Researcher: The target is a MerR family transcriptional regulator from Arachidicoccus, possibly just one domain of it. What is the site like?

Modeller: It is a largely hydrophobic surface formed by helices and a connecting loop, with polar and charged residues around it.

Researcher: Here is the target sequence: MEANNNNSIETIPVTNLCIHYKIETAFFERLESFGLINLIHQDQTPAIAVESIKEIERWIHLHYDLNINMEGLDAIAHILRRMELLQSELAKAKSRLRSMEGL

And here is the starting design, a 71-residue minibinder: SSSSRAFLALLKRILAKLLKYLRDSSASGGGPSSDLRSFVAYIARKIARKIEIEEYLLENEEEEDDDDDDD

Computed backbone of the complex, before any changes:
Amino acid sequence: MEANNNNSIETIPVTNLCIHYKIETAFFERLESFGLINLIHQDQTPAIAVESIKEIERWIHLHYDLNINMEGLDAIAHILRRMELLQSELAKAKSRLRSMEGL
Amino acid sequence: SSSSRAFLALLKRILAKLLKYLRDSSASGGGPSSDLRSFVAYIARKIARKIEIEEYLLENEEEEDDDDDDD
């Protein structure tokens, strides 16, 4: 009936990303303070969920490759979150419309 | 109005950087992954639309008319 999930979350230490991209940990702390990423703080070793790495690499590239500062990243995140809310509301509206027009 | 204009200026600076990246990566042909380019193009479209909206809102705000001009 109900399957128990594996609640293990695979993580990668922030230092691995710092070494790979040659960036400072302060960048990740600032992303966290803006709510752009979630850091897992265990044993004084911040880590990032593996499932989030693609999104985090996008923030890294926007900042370091496109020269968008933290204020700009925050604005981008705001716009993307607004789009997510609108898409959710659209899905709700489509569901209501189908219910009203479905016989 | 001054905070709205500051936000608009920020969006325009961001858009310029996104468009520059898209131009430069297209010319390179073998540059960054297509996933990053697609993400940047998506953001650029959303920011351009947001800029249009913000400019429209500022235009309607000017119709507010500060009647105190006649003092």
């Amino acid at each position: 009936m109900e399957a128990n999930n594996n609640n293990s979350i695979e993580t990668i230490p922030v230092t691995n990303l710092c070494i790979h991209y040659k960036i400072e940990t302060a960048f990740f702390e600032r992303l966290e303070s803006f709510g752009l990423i979630n850091l897992i703080h265990q044993d004084q070793t911040p880590a990032i969920a593996v499932e989030s790495i693609k999104e985090i690499e996008r923030w890294i590239h926007l900042h370091y490759d496109l020269n968008i500062n933290m204020e700009g990243l925050d604005a981008i995140a705001h716009i993307l979150r607004r789009m997510e809310l609108l898409q959710s509301e659209l899905a709700k509206a489509k569901s209501r419309l189908r219910s009203m027009e479905g016989l | 109005s001054s905070s709205s204009r500051a936000f608009l200026a920020l969006l325009k600076r961001i858009l310029a950087k996104l468009l520059k990246y898209l131009r430069d990566s297209s010319a390179s042909g073998g540059g960054p992954s297509s996933d990053l380019r697609s993400f940047v193009a998506y953001i650029a479209r959303k920011i351009a639309r947001k800029i249009e909206i913000e400019e429209y809102l500022l235009e309607n705000e000017e119709e507010e008319d500060d009647d105190d001009d006649d003092d």

How do they fit together?

Modeller: All structures here are models, so every effect on binding is a prediction rather than a measurement. On the binder's first helix, Leu10 meets the target's Glu71 and Ala75, Ile14 meets Gly72 and Ile76, and Lys17 and Tyr21 reach loop residue Asn67 and neighbouring Leu66. Its second helix runs from the target's Arg58 and His61 across to Ile79, Leu80 and Met83.

Researcher: Does Lys50Asn, on the second helix, make this a better binder?

Modeller: Yes, it is predicted to. Asn50 rests against the target's Ile79 as lysine does, so that contact doesn't explain the gain. Elsewhere, the binder's Phe7 picks up the target's Ala75, His78 and Ile79, while Asp35 loses a salt bridge to the target's Lys54. A shorter, neutral side chain may let the first helix settle closer. Asn50 is carried forward.

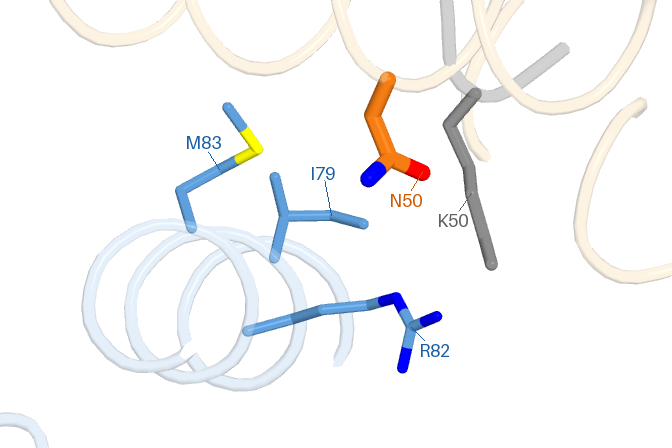
Lys50Asn near the target's Ile79, Arg82 and Met83, with the old side chain gray, the new one orange and target residues blue. Only one of the repeated predictions is pictured each time, with dashes for its possible hydrogen bonds; the description keeps to bonds found in a majority of the models.

Researcher: Working from the best design so far each time, is binding lower or higher after Leu18Arg, Tyr21Leu and Lys46Leu?

Modeller: Much lower, by prediction, and the binder has no reliable placement. In the best design so far, Leu18 on the first helix grazes the target's Leu62, Leu66 and Ile68, Tyr21 lies against Leu66, and Lys46 on the second helix meets Met83. Arginine could be costly in those oily surroundings, but no single mutation can be blamed. None is kept.

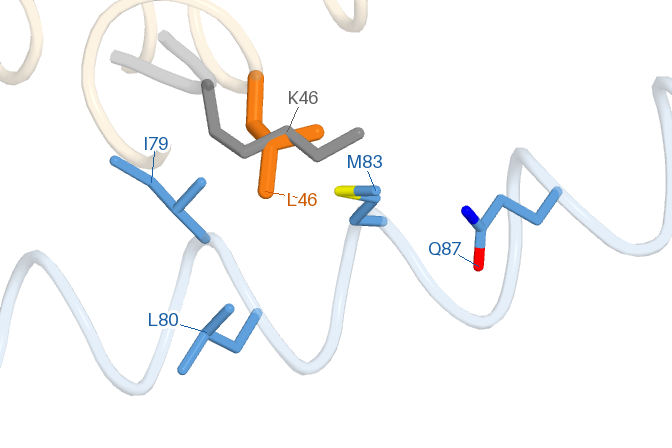
Lys46Leu with the target's Ile79, Leu80, Met83 and Gln87.

Researcher: What consequence do Leu10Tyr, Lys17Val and Asp35His have for binding?

Modeller: Predicted binding becomes far weaker, with no dependable pose, so the variant is dropped. The mutations put at risk Leu10's fit against the target's Glu71 and Ala75, Lys17's hydrogen bond to the Asn67 backbone, and the salt bridge from Asp35, on the second helix, to Arg58. Valine's side chain cannot donate that hydrogen bond, and histidine lacks the negative charge. Any of these could matter.

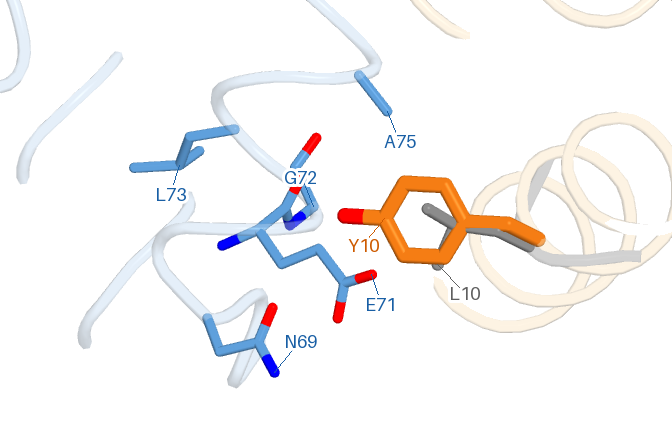
Leu10Tyr, with the variant laid onto the earlier design's pose, near the target's Glu71, Gly72 and Ala75.

Researcher: Give a verdict on Leu10Phe, Phe39Trp and Tyr42Arg: tighter, looser or the same?

Modeller: Much looser, the prediction says, and the docking becomes uncertain. Besides Leu10, this replaces second-helix residues: Phe39, which lies against the target's Arg58, Trp59 and Leu62, and Tyr42, which covers Leu80. Larger rings may crowd the interface, and arginine is a poor partner for leucine, but these effects can't be separated. The variant is set aside.

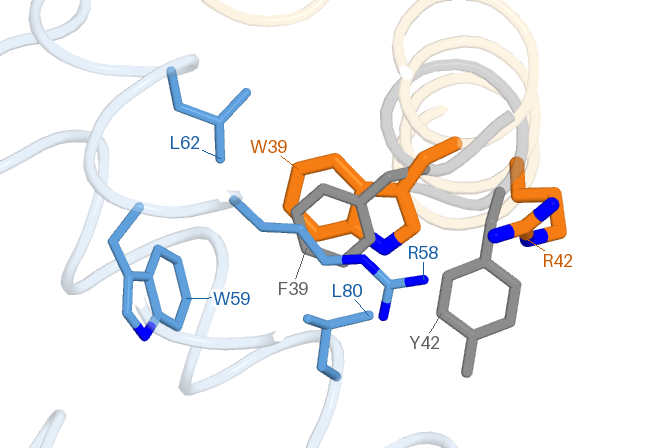
Phe39Trp and Tyr42Arg with the target's Arg58, Trp59, Leu62 and Leu80.

Researcher: Could Leu11Met, Leu36Trp and Asn50Leu boost binding?

Modeller: No, they are predicted to reduce it sharply, leaving no trustworthy arrangement to inspect. Before the change, Leu11 on the first helix and Asn50 both touch the target's Ile79, and Leu36 on the second helix touches His61. Tryptophan may be too large there, or the changes around Ile79 may disturb the fit. None goes forward.

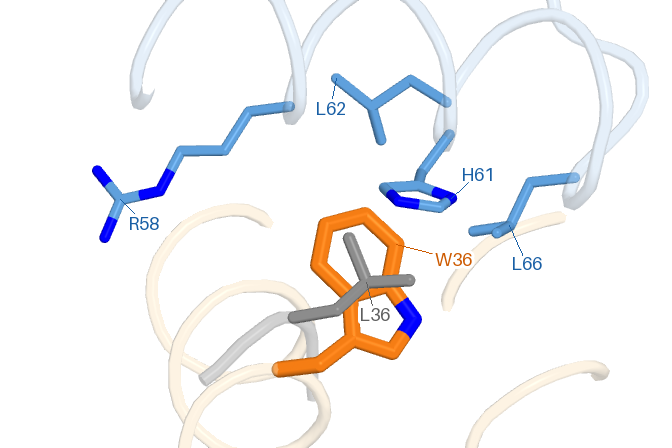
Leu36Trp among the target's Arg58, His61, Leu62 and Leu66.

Researcher: Rate Leu36Phe as positive, negative or null for affinity.

Modeller: Positive, according to the prediction. Where leucine reaches only the target's His61, phenylalanine also meets Arg58, Leu62 and Leu66. The binder's Phe39 trades Trp59 and Leu62 for Leu80, and its Ile43 gains Leu62 and Leu80. The flat, hydrophobic ring seems to fill space that leucine leaves open. Phe36 joins Asn50 in the best design so far.

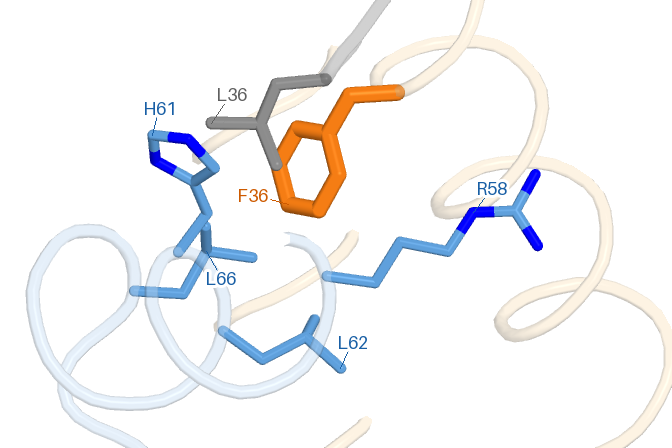
Leu36Phe among the target's Arg58, His61, Leu62 and Leu66.

Researcher: Does Tyr21Trp make it a better binder?

Modeller: No, it's predicted to be about the same. Either ring leans on the target's Leu66, and the larger one finds no new partner, so the extra surface apparently adds little. Tyr21 stays.

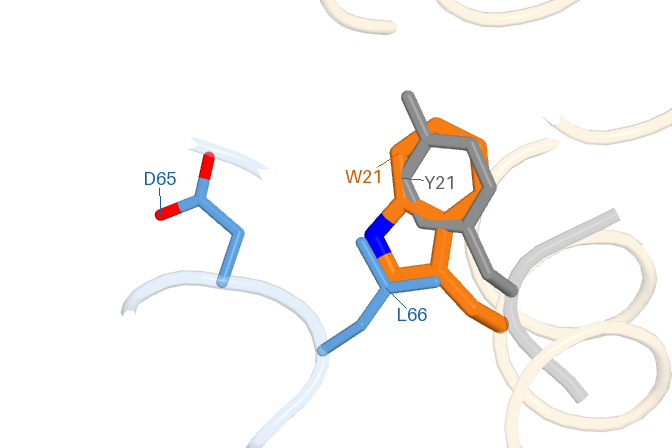
Tyr21Trp beside the target's Asp65 and Leu66.

Researcher: Is binding lower or higher after Leu10Met, Lys17Phe and Pro32Arg?

Modeller: Lower, as modelled. Met10 only brushes the target's Glu71 and Ala75, where leucine sits firmly. Phe17 gives up the hydrogen bond to the Asn67 backbone and merely skims Leu66, Asn67 and Ile68. Arg32, in a binder loop where proline has no steady contact, just reaches Asp65, and the binder's Ile43 loses Leu80. Trading firm contacts for glancing ones probably accounts for the decline. The variant is dropped.

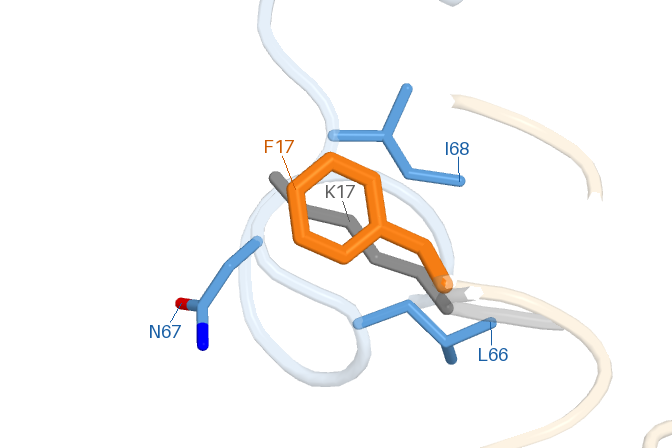
Lys17Phe near the target's Leu66, Asn67 and Ile68.

Researcher: What do Phe7Tyr, Phe39Tyr and Lys46Leu do to binding?

Modeller: Predicted binding becomes stronger. Leu46 holds the target's Met83, as lysine does, and adds Ile79, a good match for a hydrophobic side chain. The binder's Lys17 also gains Ile68. However, Tyr7 only skims Ala75, His78 and Ile79, Tyr39 keeps Arg58 but loses Leu80, and the binder's Leu10, Leu11 and Ile43 lose Ala75, Ile79 and Leu80 respectively. Leu46 is a plausible contributor, though it isn't isolated. Its presence here also suggests that the earlier collapse involved Leu18Arg or Tyr21Leu. All three mutations are carried forward.

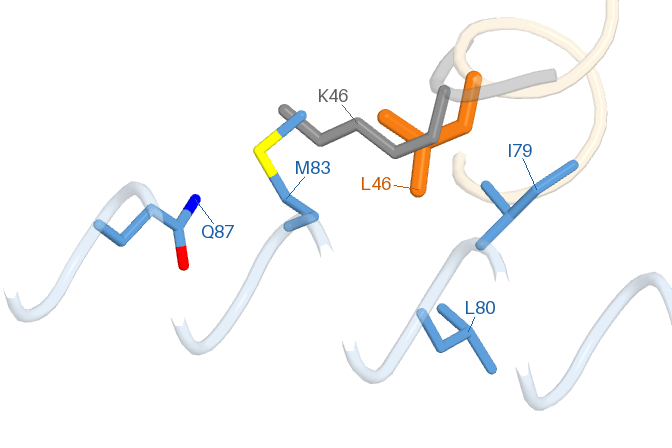
Lys46Leu with the target's Ile79, Leu80, Met83 and Gln87.

Researcher: What is the verdict on the reversal Tyr39Phe: tighter, looser or the same?

Modeller: About the same, by prediction. Phenylalanine keeps the target's Arg58 and regains Leu80 without a clear benefit. The hydroxyl therefore seems dispensable, which points to position 7 or 46 for the preceding gain. Tyr39 remains.

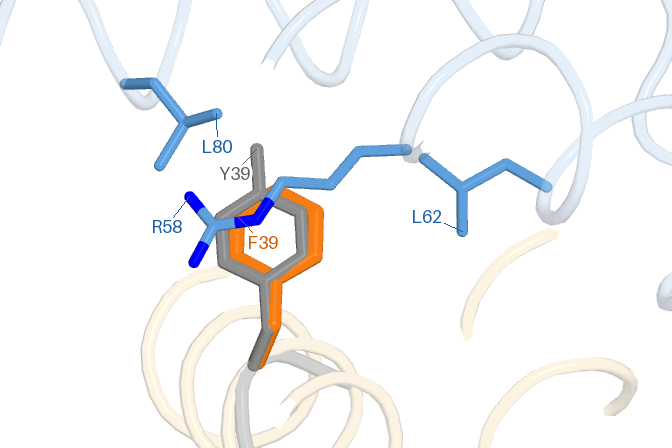
Tyr39Phe with the target's Arg58, Leu62 and Leu80.

Researcher: Could Leu18Met boost binding?

Modeller: No, binding is expected to stay level. The flexible methionine settles against the target's Leu66 and Ile76, where leucine makes only glancing contacts. Meanwhile the binder's Lys17 loses Ile68 and its Tyr42 loses Leu80, so gains and losses may cancel. Leu18 is retained.

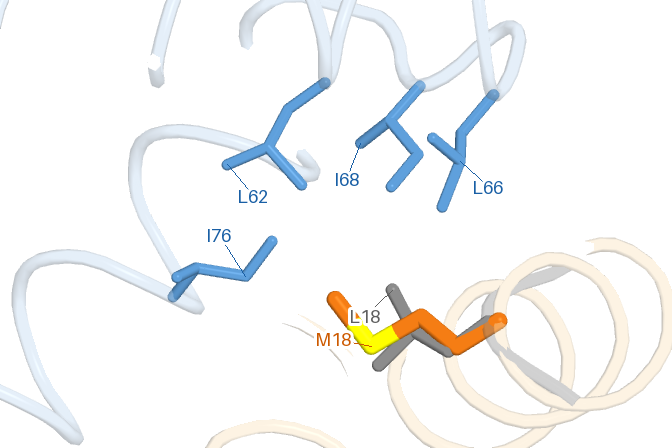
Leu18Met among the target's Leu62, Leu66, Ile68 and Ile76.

Researcher: Is Ile43Val positive, negative or null for affinity?

Modeller: Null, most likely, going by the model. Both branched side chains reach the target's Ile76 from the second helix, so isoleucine's extra carbon seems unnecessary. Ile43 stays.

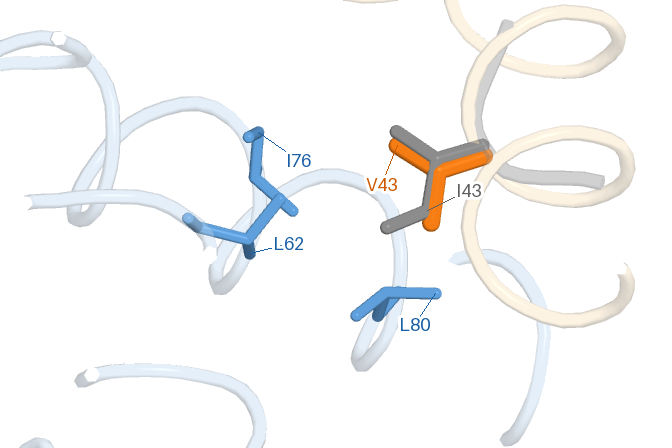
Ile43Val with the target's Leu62, Ile76 and Leu80.

Researcher: Do Lys20Ser, Ile47Val and Asn50Glu make a better binder?

Modeller: No, the prediction is essentially unchanged. Position 20, on the first helix, has no lasting target contact either way. On the second helix, Ile47 grazes the target's Ile76 and Ile79, and valine grazes only Ile79. Glu50 keeps Ile79 and adds a salt bridge to Arg82. Such a pair may do little more than repay the cost of shedding water. The mutations aren't kept.

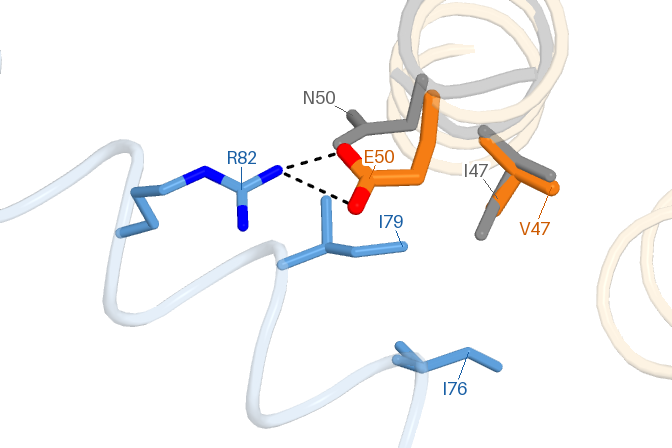
Asn50Glu and Ile47Val near the target's Ile76, Ile79 and Arg82.

Researcher: Is binding lower or higher with Leu10Ile, Tyr21Arg and Leu46Ala?

Modeller: It is predicted to be lower. Ile10 still meets the target's Glu71, and Arg21 keeps Leu66 while adding a hydrogen bond to the Asp65 backbone. Ala46 retains Met83 but loses Ile79. Elsewhere, the binder's Leu11 regains Ile79 and Tyr42 hydrogen-bonds to Gln87, while Lys17 loses Ile68 and Phe36 loses Arg58. The new hydrogen bonds seem not to make up for thinner packing, though no mutation is isolated. The variant is set aside.

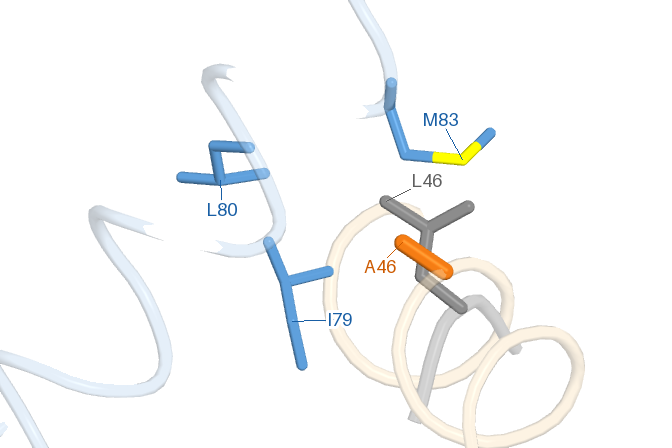
Leu46Ala beside the target's Ile79, Leu80 and Met83.

Researcher: What consequence do Leu10Tyr, Leu18Ile and Tyr21Glu have?

Modeller: Modelled binding becomes much weaker, and the binder's position is unresolved. Tyrosine may be too bulky for Leu10's place by the target's Glu71, isoleucine reshapes the light contact with Leu62, Leu66 and Ile68, and glutamate puts a charge where a ring covers Leu66. Both variants containing Tyr10 fare badly, but each has other mutations. This one is dropped too.

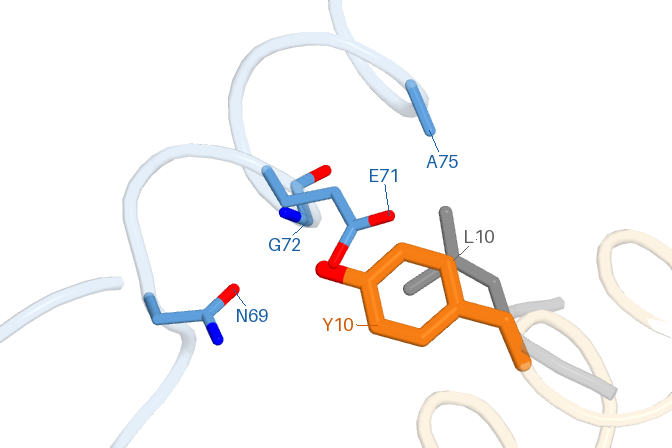
Leu10Tyr, with the variant laid onto the earlier design's pose, near the target's Asn69, Glu71, Gly72 and Ala75.

Researcher: And Ser3Arg with Ile47Val and Asn50Glu: tighter, looser or the same?

Modeller: Much the same, as predicted. Position 3, early in the first helix, stays free of steady target contacts. Val47 again just brushes the target's Ile79, and Glu50 again touches Ile79 and pairs with Arg82 without a net gain. Nothing is carried forward.

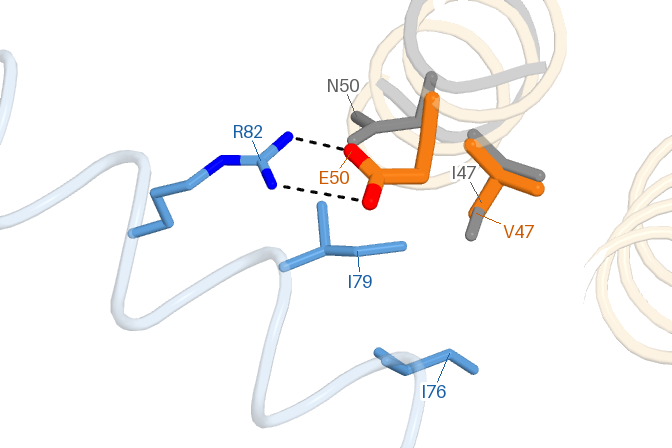
Asn50Glu and Ile47Val with the target's Ile76, Ile79 and Arg82.

Researcher: Which design is best overall?

Modeller: The one carrying Phe7Tyr, Leu36Phe, Phe39Tyr, Lys46Leu and Lys50Asn. It is predicted to bind far better than the start, with a confidently modelled interface.

Its sequence is: SSSSRAYLALLKRILAKLLKYLRDSSASGGGPSSDFRSYVAYIARLIARNIEIEEYLLENEEEEDDDDDDD

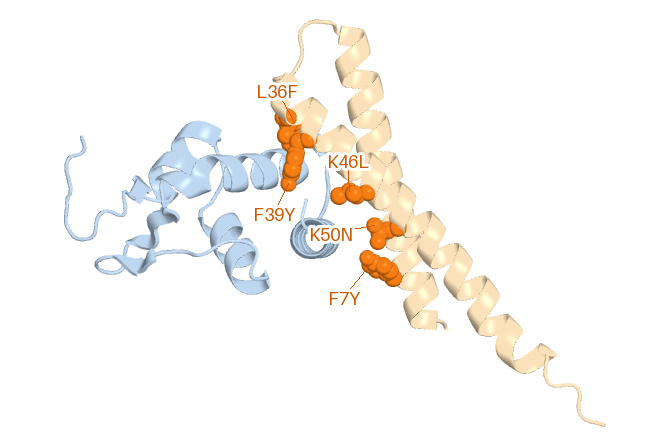
The whole final complex, with the target pale blue, the binder pale orange and side chains that differ from the start as orange spheres.

Researcher: So what does this target want from a binder?

Modeller: The predictions favor well-fitted hydrophobic side chains on both helices. On the second, they favor phenylalanine at 36 against the target's Arg58, His61, Leu62 and Leu66, and asparagine over lysine at 50 beside Ile79. Leucine at 46, spanning Ile79 and Met83, looks useful on less direct evidence. Position 39 accepts phenylalanine or tyrosine by Arg58, and 43 accepts isoleucine or valine on Ile76. The binder's Val40 and Tyr42 cover Leu66 and Leu80.

On the first helix, the favored design keeps Leu10 by the target's Glu71, Ile14 on Gly72 and Ile76, and Lys17 hydrogen-bonded to the Asn67 backbone. Leucine or methionine suits 18, and tyrosine or tryptophan suits 21.

The predictions argue against replacing Leu10 or Lys17, putting charges at 18, 21 or 42, and using tryptophan at 36 or 39, though each warning comes from combined mutations. An added salt bridge or hydrogen bond brings no evident predicted gain in these variants, so close packing comes first.